# Nanobody substitutions against a 4Fe-4S dicluster protein

The target is a 4Fe-4S dicluster domain-containing protein from Bacillota.

Target sequence: MGKTFRRLESKGKKAVFAVSPELCKGCGLCIEKCPSQVLDWSDIIGVYGTPIVEPKRMERCTGCRICQLLCPDAAIDIIRDNKKEQKEGEGAKGMTSAASK

Starting nanobody, numbered sequentially along its chain: QVQLQESGGGLVQAGGSLRLSCAASGRTSSIYAMGWYRQAPGKERELVATIYSSGMLEYADSVRGRFTIARDNAKNTVYLQMNSLNPEDTAVYYCNAGLRYRPYRPREPYWGQGTQVTVSS

A model of the two together, with the target as the first chain:
């Protein structure tokens, strides 16, 4: 039985942003490097005692995954359901969104 | 002091759907999270779903894809749409509200009185 981390999600037009308050240490790198300036610190405090990051301007998100790739704690997941997507991961071919419901 | 009023529970056959509602009243401006927990007989109370004031959502893995939480900010009400119900979803469902910025103590959630959901096979 594997441990799954808590996962907070925000759905935008092009992607779902997910972050774990159990992994995010609040370093702010994703905030600084987001090219669309989507992210900022949250009122939600993670397990390390610092604010986690959240998408305060999710309407600007393009789904570029820079925040996911840069996060040193692997705390961020970007989920896309664009039919034109390249193979960046398994399986959400044809219209699925993990945060949709 | 926040008051939570749940509604929408009941008896449903497996495969069916229910929609729970929870209306918050009182000093609601400090609420930063609202959601649902459930407790089946002989088990501990467990998270079902939470919606944060920022719009972020959290679901238990056991309900992901079947349940949807939504908030009507104008009414300070959250809804839990429960689809594809099975007997293991049988429990008392409690509305929960988390407050922010309590400078002299940890955040203490407010709880509703609970509403029974029973899923028959």
């Amino acid at each position: 039985m594997g441990k799954t981390f808590r996962r907070l999600e925000s759905k935008g037009k092009k992607a779902v942003f997910a972050v774990s308050p159990e992994l995010c240490k609040g370093c702010g790198l994703c905030i600084e490097k987001c090219p669309s300036q989507v992210l900022d610190w949250s009122d939600i405090i993670g397990v390390y005692g610092t604010p986690i990051v959240e998408p305060k301007r999710m309407e600007r998100c393009t789904g570029c995954r820079i925040c996911q790739l840069l996060c040193p704690d692997a705390a961020i997941d970007i989920i896309r359901d664009n039919k034109k997507e390249q193979k960046e991961g398994e399986g959400a071919k044809g219209m699925t969104s993990a945060a949709s419901k | 002091q926040v008051q939570l009023q749940e509604s929408g529970g009941g008896l449903v056959q497996a495969g069916g759907s229910l929609r729970l509602s929870c209306a918050a009243s009182g000093r609601t401006s400090s609420i930063y999270a609202m959601g649902w927990y459930r407790q089946a007989p002989g088990k501990e109370r467990e998270l079902v779903a939470t919606i944060y004031s920022s719009g972020m959502l959290e679901y238990a893995d056991s309900v992901r894809g079947r349940f949807t939480i939504a908030r009507d900010n104008a009414k300070n009400t959250v809804y839990l749409q429960m689809n594809s119900l099975n007997p293991e979803d049988t429990a008392v469902y409690y509305c929960n509200a988390g407050l922010r910025y309590r400078p002299y103590r940890p955040r203490e959630p407010y709880w509703g009185q609970g509403t029974q959901v029973t899923v028959s096979s």

All structures and outcomes here are computed rather than measured.

## Leu57 to Tyr, Arg100 to His

Q: What happens on changing the binder's Leu57 to Tyr in CDR2 and Arg100 to His in CDR3?

A: The mutant is predicted to bind more tightly and becomes the working design. Tyr57 keeps the backbone pairing with target Glu9 and adds packing and a hydrogen bond to it. His100 gives up a salt bridge and only grazes target Asp43, while the binder shifts and its Tyr101 meets target Ile45. Tyrosine's ring and hydroxyl may outweigh the lost bridge, though neither substitution is tested alone.

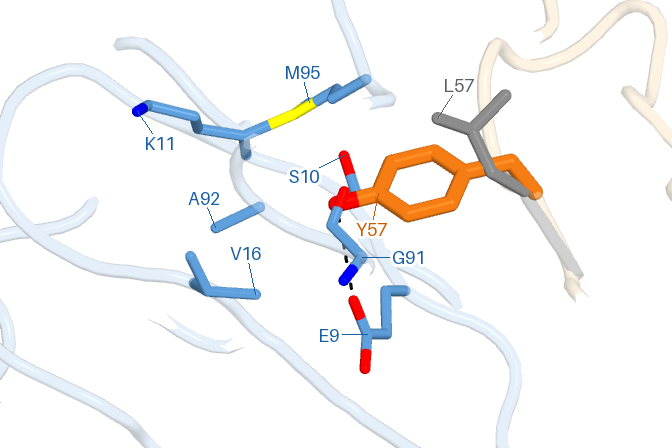
Leu57 to Tyr near target Glu9 and Ser10, with the old binder overlaid on the new pose (old side chain gray, new orange, target blue). Dashes in these pictures mark polar contacts in a single prediction; the discussion ignores those that don't recur across predictions.

## Ser54 to Asn, Tyr57 to Met

Q: How does CDR2 respond to Ser54 to Asn with Tyr57 to Met?

A: The calculation strongly disfavors the pair. Ser54 and Tyr57 hydrogen-bond to target Glu54 and Glu9 respectively, but the mutant cannot be placed reliably, so its contacts are unknown. Losing the ring at 57 may contribute.

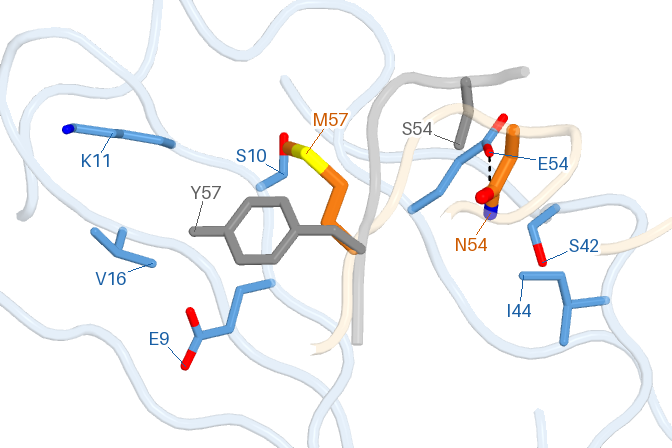
Ser54 to Asn and Tyr57 to Met, with target Glu9 and Glu54.

## Ser54 to Tyr, Tyr57 to Phe

Q: What about Ser54 to Tyr with Tyr57 to Phe?

A: This mutant outperforms the working design in silico and replaces it. Tyr54 trades serine's hydrogen bond for packing against target Glu54 and Lys56. Phe57 loses the side-chain hydrogen bond to target Glu9 but rests against it and Ala98. In the shifted pose, binder His100 hydrogen-bonds to target Asp43. Broader packing plausibly repays the lost bonds.

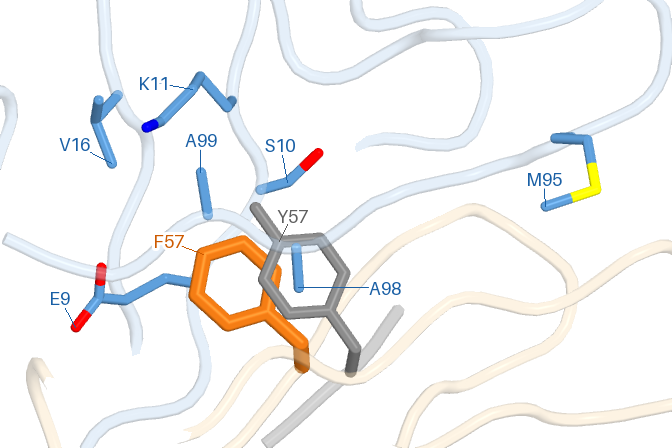
Tyr57 to Phe beside target Glu9 and Ala98.

## Tyr32 to Phe, Arg107 to Gly

Q: What follows from Tyr32 to Phe in CDR1 and Arg107 to Gly in CDR3?

A: Predicted affinity is about unchanged, and neither substitution is kept. Both positions lose hydrogen bonds to the target's Asp43 backbone, and Phe32 also loses the bond to target Glu54 while still touching Ile44. These bonds may be dispensable, or new packing of binder His100 against Asp43 may compensate.

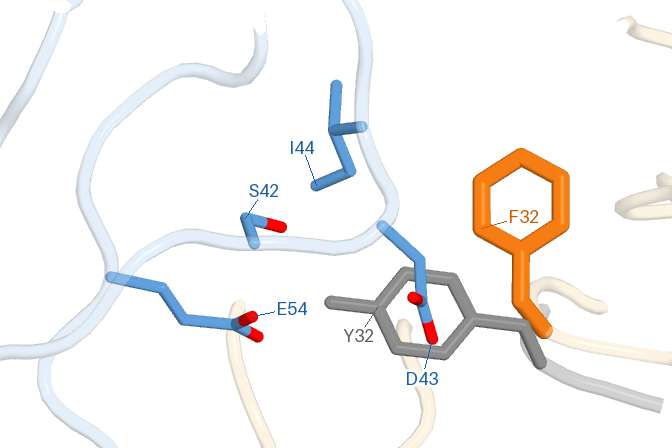
Tyr32 to Phe near target Asp43, Ile44 and Glu54.

## Met56 to Leu, Phe57 to Tyr, Pro109 to Gln

Q: How do Met56 to Leu, Phe57 to Tyr and Pro109 to Gln fare together?

A: They are expected to enhance affinity, and all enter the working design. In CDR2, Leu56 covers the same target residues as methionine (Leu8, Glu9, Val19, Glu54 and Pro55) with a less flexible side chain. Tyr57 regains its hydrogen bond to target Glu9 and reaches Ser10, while binder Tyr101 gains a backbone hydrogen bond to target Asp43. Position 109 in CDR3 makes no lasting contact either way, so CDR2 seems the likelier source of the gain.

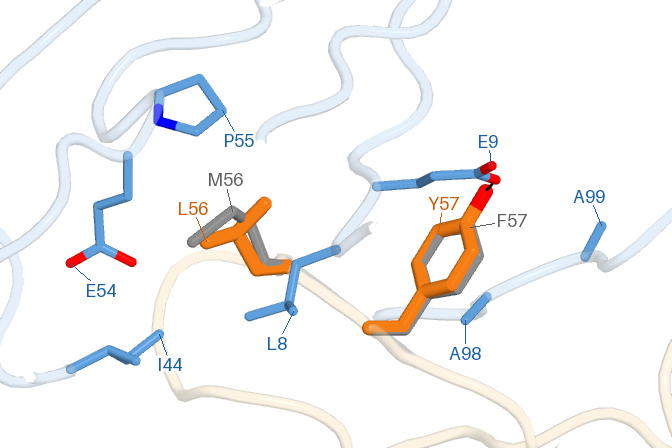
Met56 to Leu and Phe57 to Tyr among target Leu8, Glu9 and Pro55.

## Tyr54 to Ser, Tyr57 to Leu

Q: What is the effect of reverting Tyr54 to Ser and Tyr57 to Leu?

A: Binding is predicted to be much weaker. Ser54 hydrogen-bonds to target Glu54 but misses Lys56, and Leu57 retains only the backbone pairing with target Glu9. The binder moves, losing its Tyr32 hydrogen bonds and the packing of its Tyr59 against target Ala98. The rings may therefore help seat the wider interface.

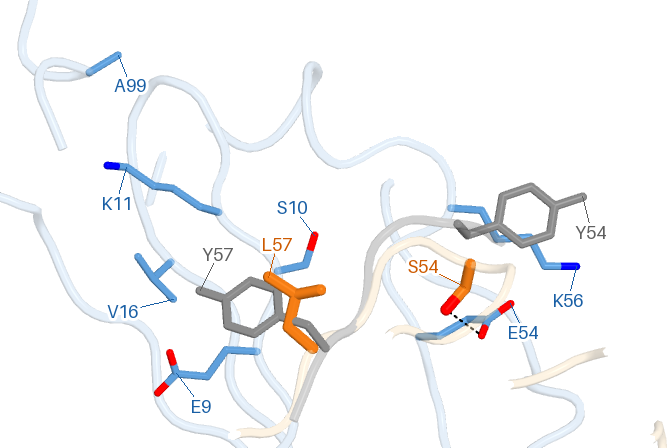
Tyr54 to Ser and Tyr57 to Leu, with target Glu9, Glu54 and Lys56.

## Tyr54 to Arg, Tyr57 to Asp

Q: What does adding charge through Tyr54 to Arg and Tyr57 to Asp do?

A: By the model, this mutant is far less likely to bind. No dependable pose emerges to explain why. Aspartate could repel target Glu9, where tyrosine hydrogen-bonds, and arginine would face target Lys56 as well as Glu54.

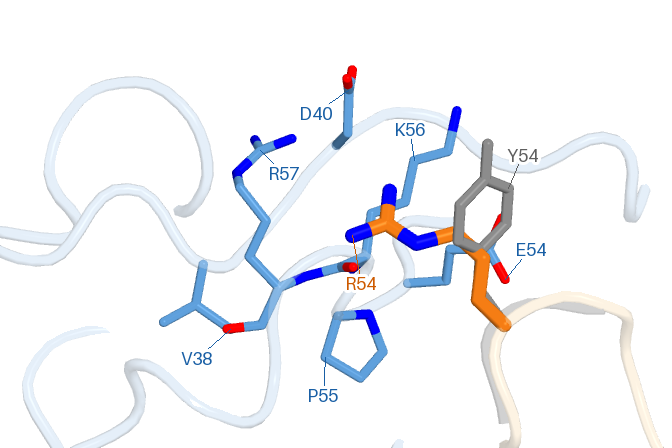
Tyr54 to Arg, overlaid on the earlier pose near target Glu54 and Lys56.

## Tyr54 to Leu, Tyr57 to Trp

Q: How do the more hydrophobic Tyr54 to Leu and Tyr57 to Trp compare?

A: They underperform badly in silico, leaving the binding geometry unresolved. Leucine may cover target Glu54 and Lys56 less well than a flat ring, and tryptophan may be too bulky beside target Glu9.

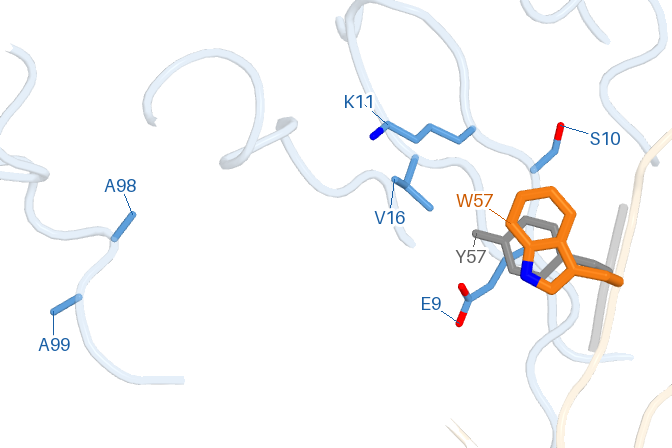
Tyr57 to Trp near target Glu9, Ser10 and Ala98.

## Leu56 to Ile, Tyr57 to Phe

Q: Do the conservative substitutions Leu56 to Ile and Tyr57 to Phe matter?

A: The pair is expected to reduce affinity. Ile56 touches target Leu8, Glu9 and Ser10 but leaves Val19, Glu54 and Pro55, perhaps because it branches closer to the backbone. Phe57 gives up the side-chain hydrogen bond to target Glu9 and its contact with Ser10.

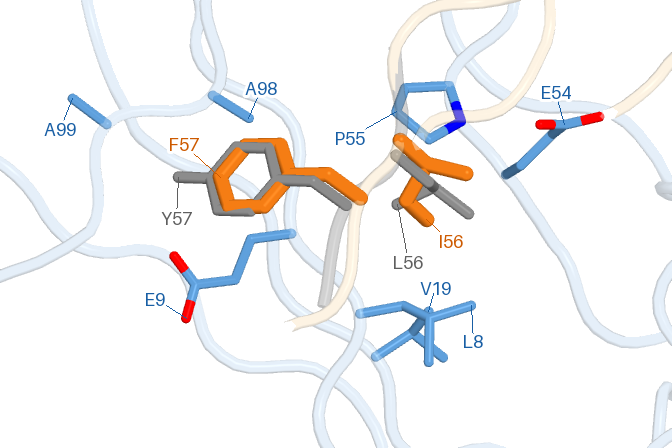
Leu56 to Ile and Tyr57 to Phe, with target Glu9, Val19 and Pro55.

## Tyr54 to Lys, Leu56 to Tyr, Tyr101 to His

Q: What comes of Tyr54 to Lys and Leu56 to Tyr, plus Tyr101 to His in CDR3?

A: The combination is heavily disfavored by the calculation, which finds no trustworthy placement. Tyrosine may crowd leucine's site between target Leu8 and Pro55, but the ring contacts with target Lys56 and Asp43 are also at stake, so the cause stays open.

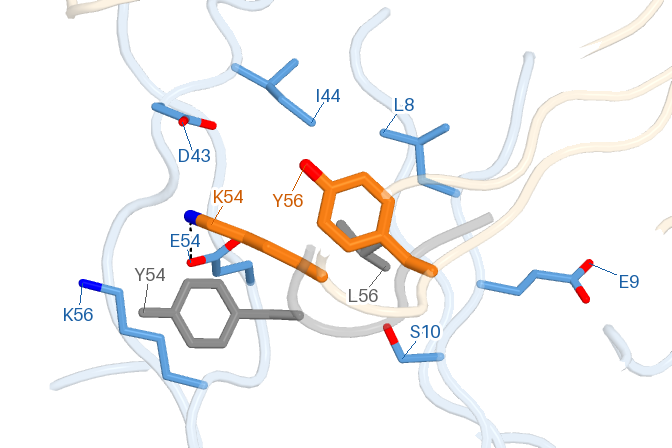
Leu56 to Tyr and Tyr54 to Lys near target Leu8, Glu54 and Lys56.

## Leu56 to Met, Tyr57 to Leu

Q: What results from returning Leu56 to Met and Tyr57 to Leu?

A: The mutant is predicted to bind more weakly. Met56 touches the same target residues as leucine, whereas Leu57 keeps only the backbone pairing with target Glu9. The pose shifts and binder Tyr59 stops packing against target Ala98. The contacts point mainly to position 57.

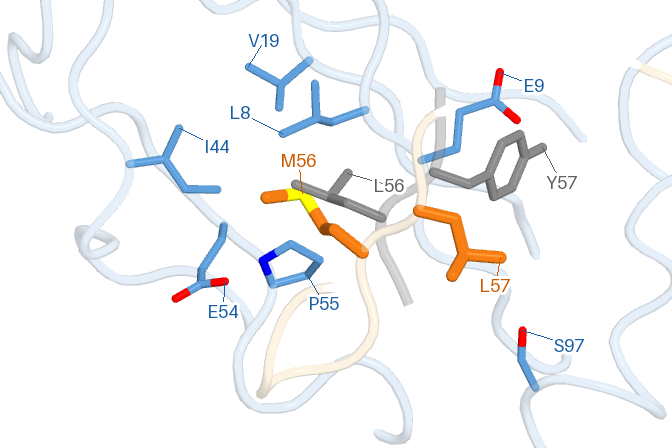
Leu56 to Met and Tyr57 to Leu among target Leu8, Glu9 and Val19.

## Tyr57 to Leu, Arg107 to Ser

Q: And if Tyr57 to Leu comes with Arg107 to Ser?

A: Binding becomes much less likely, by the model, and the complex is too uncertain to read. Arg107's bond to the target's Asp43 backbone was lost earlier without evident cost, so removing the ring beside target Glu9 is the stronger suspect.

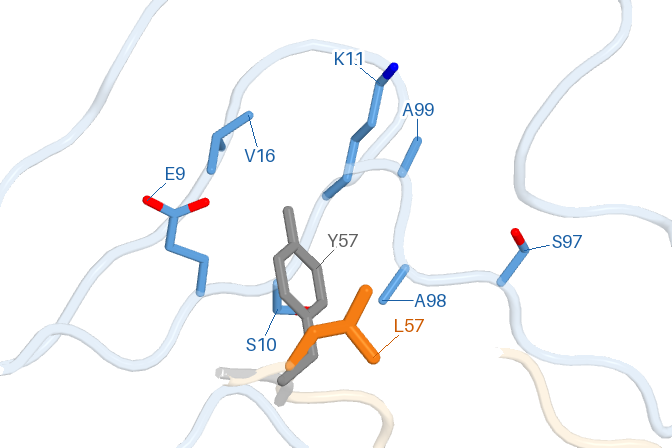
Tyr57 to Leu, overlaid on the earlier pose near target Glu9 and Ala98.

## Tyr32 to His, Tyr57 to Leu

Q: How does Tyr32 to His combine with Tyr57 to Leu?

A: A large reduction in affinity is expected. The smaller His32 loses tyrosine's hydrogen bonds and merely brushes target Asp43 and Ile44, while Leu57 again holds target Glu9 by backbone alone. The binder shifts, losing its Tyr59 packing and Arg107 hydrogen bond. Since Phe32 seemed tolerable, packing against Ile44 may matter more than the hydroxyl.

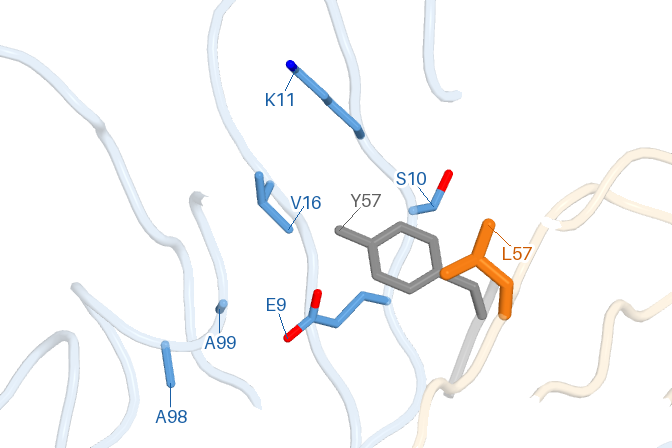
Tyr57 to Leu beside target Glu9, Ser10 and Ala98.

## Tyr59 to Glu, Arg107 to Phe

Q: What do Tyr59 to Glu in CDR2 and Arg107 to Phe bring?

A: This mutant underperforms the working design in silico. Neither new residue engages the target steadily, so Tyr59's packing and hydrogen bond at target Ala98 disappear, as does Arg107's bond to target Asp43. Binder Tyr57 exchanges target Ser10 for Lys11. Given the apparent tolerance of Gly107, position 59 probably matters more.

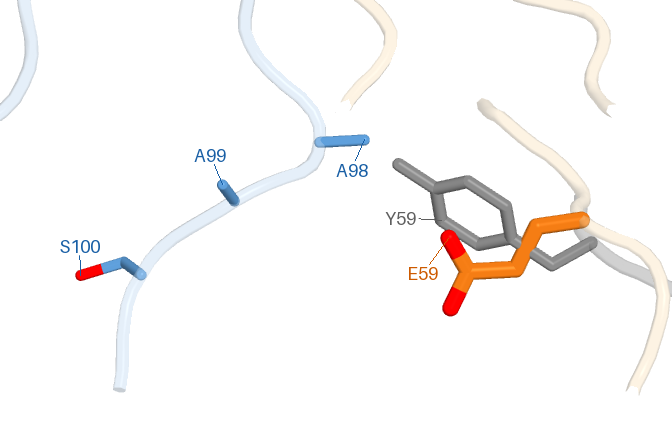
Tyr59 to Glu near target Ala98, Ala99 and Ser100.

## Tyr32 to Arg, Tyr52 to Asn

Q: Where does Tyr32 to Arg lead when joined by Tyr52 to Asn in CDR2?

A: The calculation disfavors it by a wide margin. Arg32 retains only packing against target Asp43, and Asn52 swaps contact with target Leu8 and Ile44 for a hydrogen bond to Glu54. Binder Leu56 leaves target Glu54 and Pro55, and binder His100 loses its bond to Asp43. New contacts with target Ala99 and Lys101 do not make up the difference, suggesting that Leu8 and Ile44 need nonpolar cover.

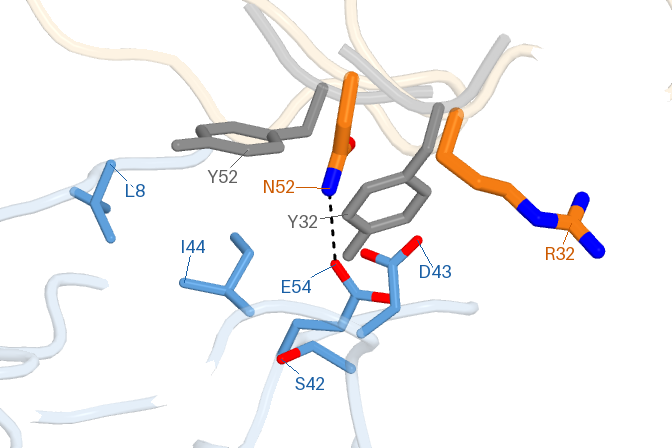
Tyr32 to Arg and Tyr52 to Asn, with target Leu8, Asp43 and Ile44.

## Tyr54 to Ser, Leu56 to Met, Tyr57 to Leu

Q: What if Tyr54 to Ser, Leu56 to Met and Tyr57 to Leu restore the starting CDR2?

A: The mutant is predicted to bind far more weakly. Ser54 loses target Lys56, Met56 loses target Val19, and Leu57 keeps only its backbone pairing. The shifted binder gains a Tyr52 hydrogen bond to target Arg6 but loses its Tyr59 packing and Tyr101 backbone bond. Only Ser54 separates this from the less impaired Met56 and Leu57 mutant, which supports tyrosine at 54.

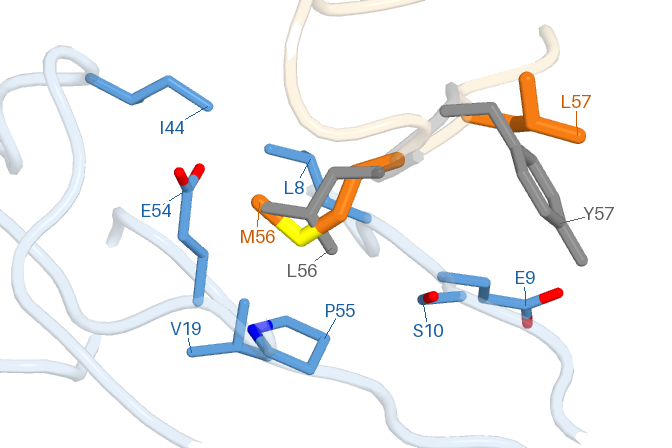
Leu56 to Met and Tyr57 to Leu near target Glu9, Val19 and Glu54.

## The resulting design and what the target wants

The best design carries Ser54 to Tyr, Met56 to Leu, Leu57 to Tyr, Arg100 to His and Pro109 to Gln. It is predicted to bind far more tightly than the start, with moderate confidence in the modelled interface.

Final sequence: QVQLQESGGGLVQAGGSLRLSCAASGRTSSIYAMGWYRQAPGKERELVATIYSYGLYEYADSVRGRFTIARDNAKNTVYLQMNSLNPEDTAVYYCNAGLHYRPYRPREQYWGQGTQVTVSS

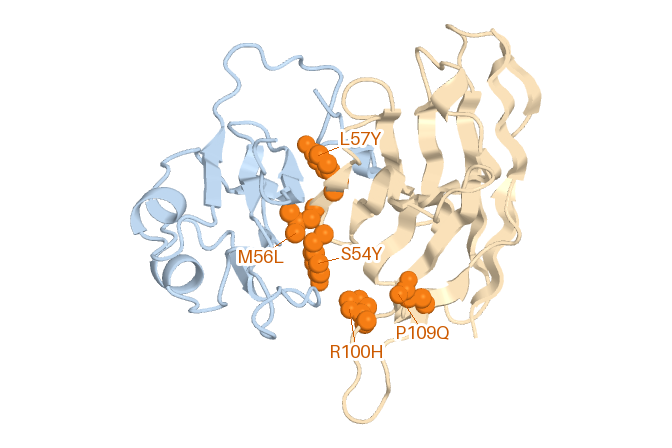
The final complex, with the target pale blue, the binder pale orange and the substituted side chains as orange spheres.

The predictions favor an interface centered on the binder's CDR2. Tyr54 lies against target Glu54 and Lys56, Leu56 fits among target Leu8, Val19 and Pro55, and Tyr57 holds target Glu9 through both backbone and side chain. They also favor keeping rings at binder positions 32 and 52 over target Ile44, and at 59 against target Ala98.

Other contacts remain untested by substitution: binder Glu58 and Arg64 form salt bridges with target Arg6 and Glu9, and framework Ile69 and Arg71 pair backbones with target Ala98 and Thr96. CDR3 hydrogen-bonds to target Asp43, though its Arg107 appears less essential.

Because the substitutions came in groups, the cautions are inferences. The predictions argue against serine or charge at 54, isoleucine or tyrosine at 56, nonaromatic residues or tryptophan at 57, and small polar or charged replacements for the tyrosines at 32, 52 and 59.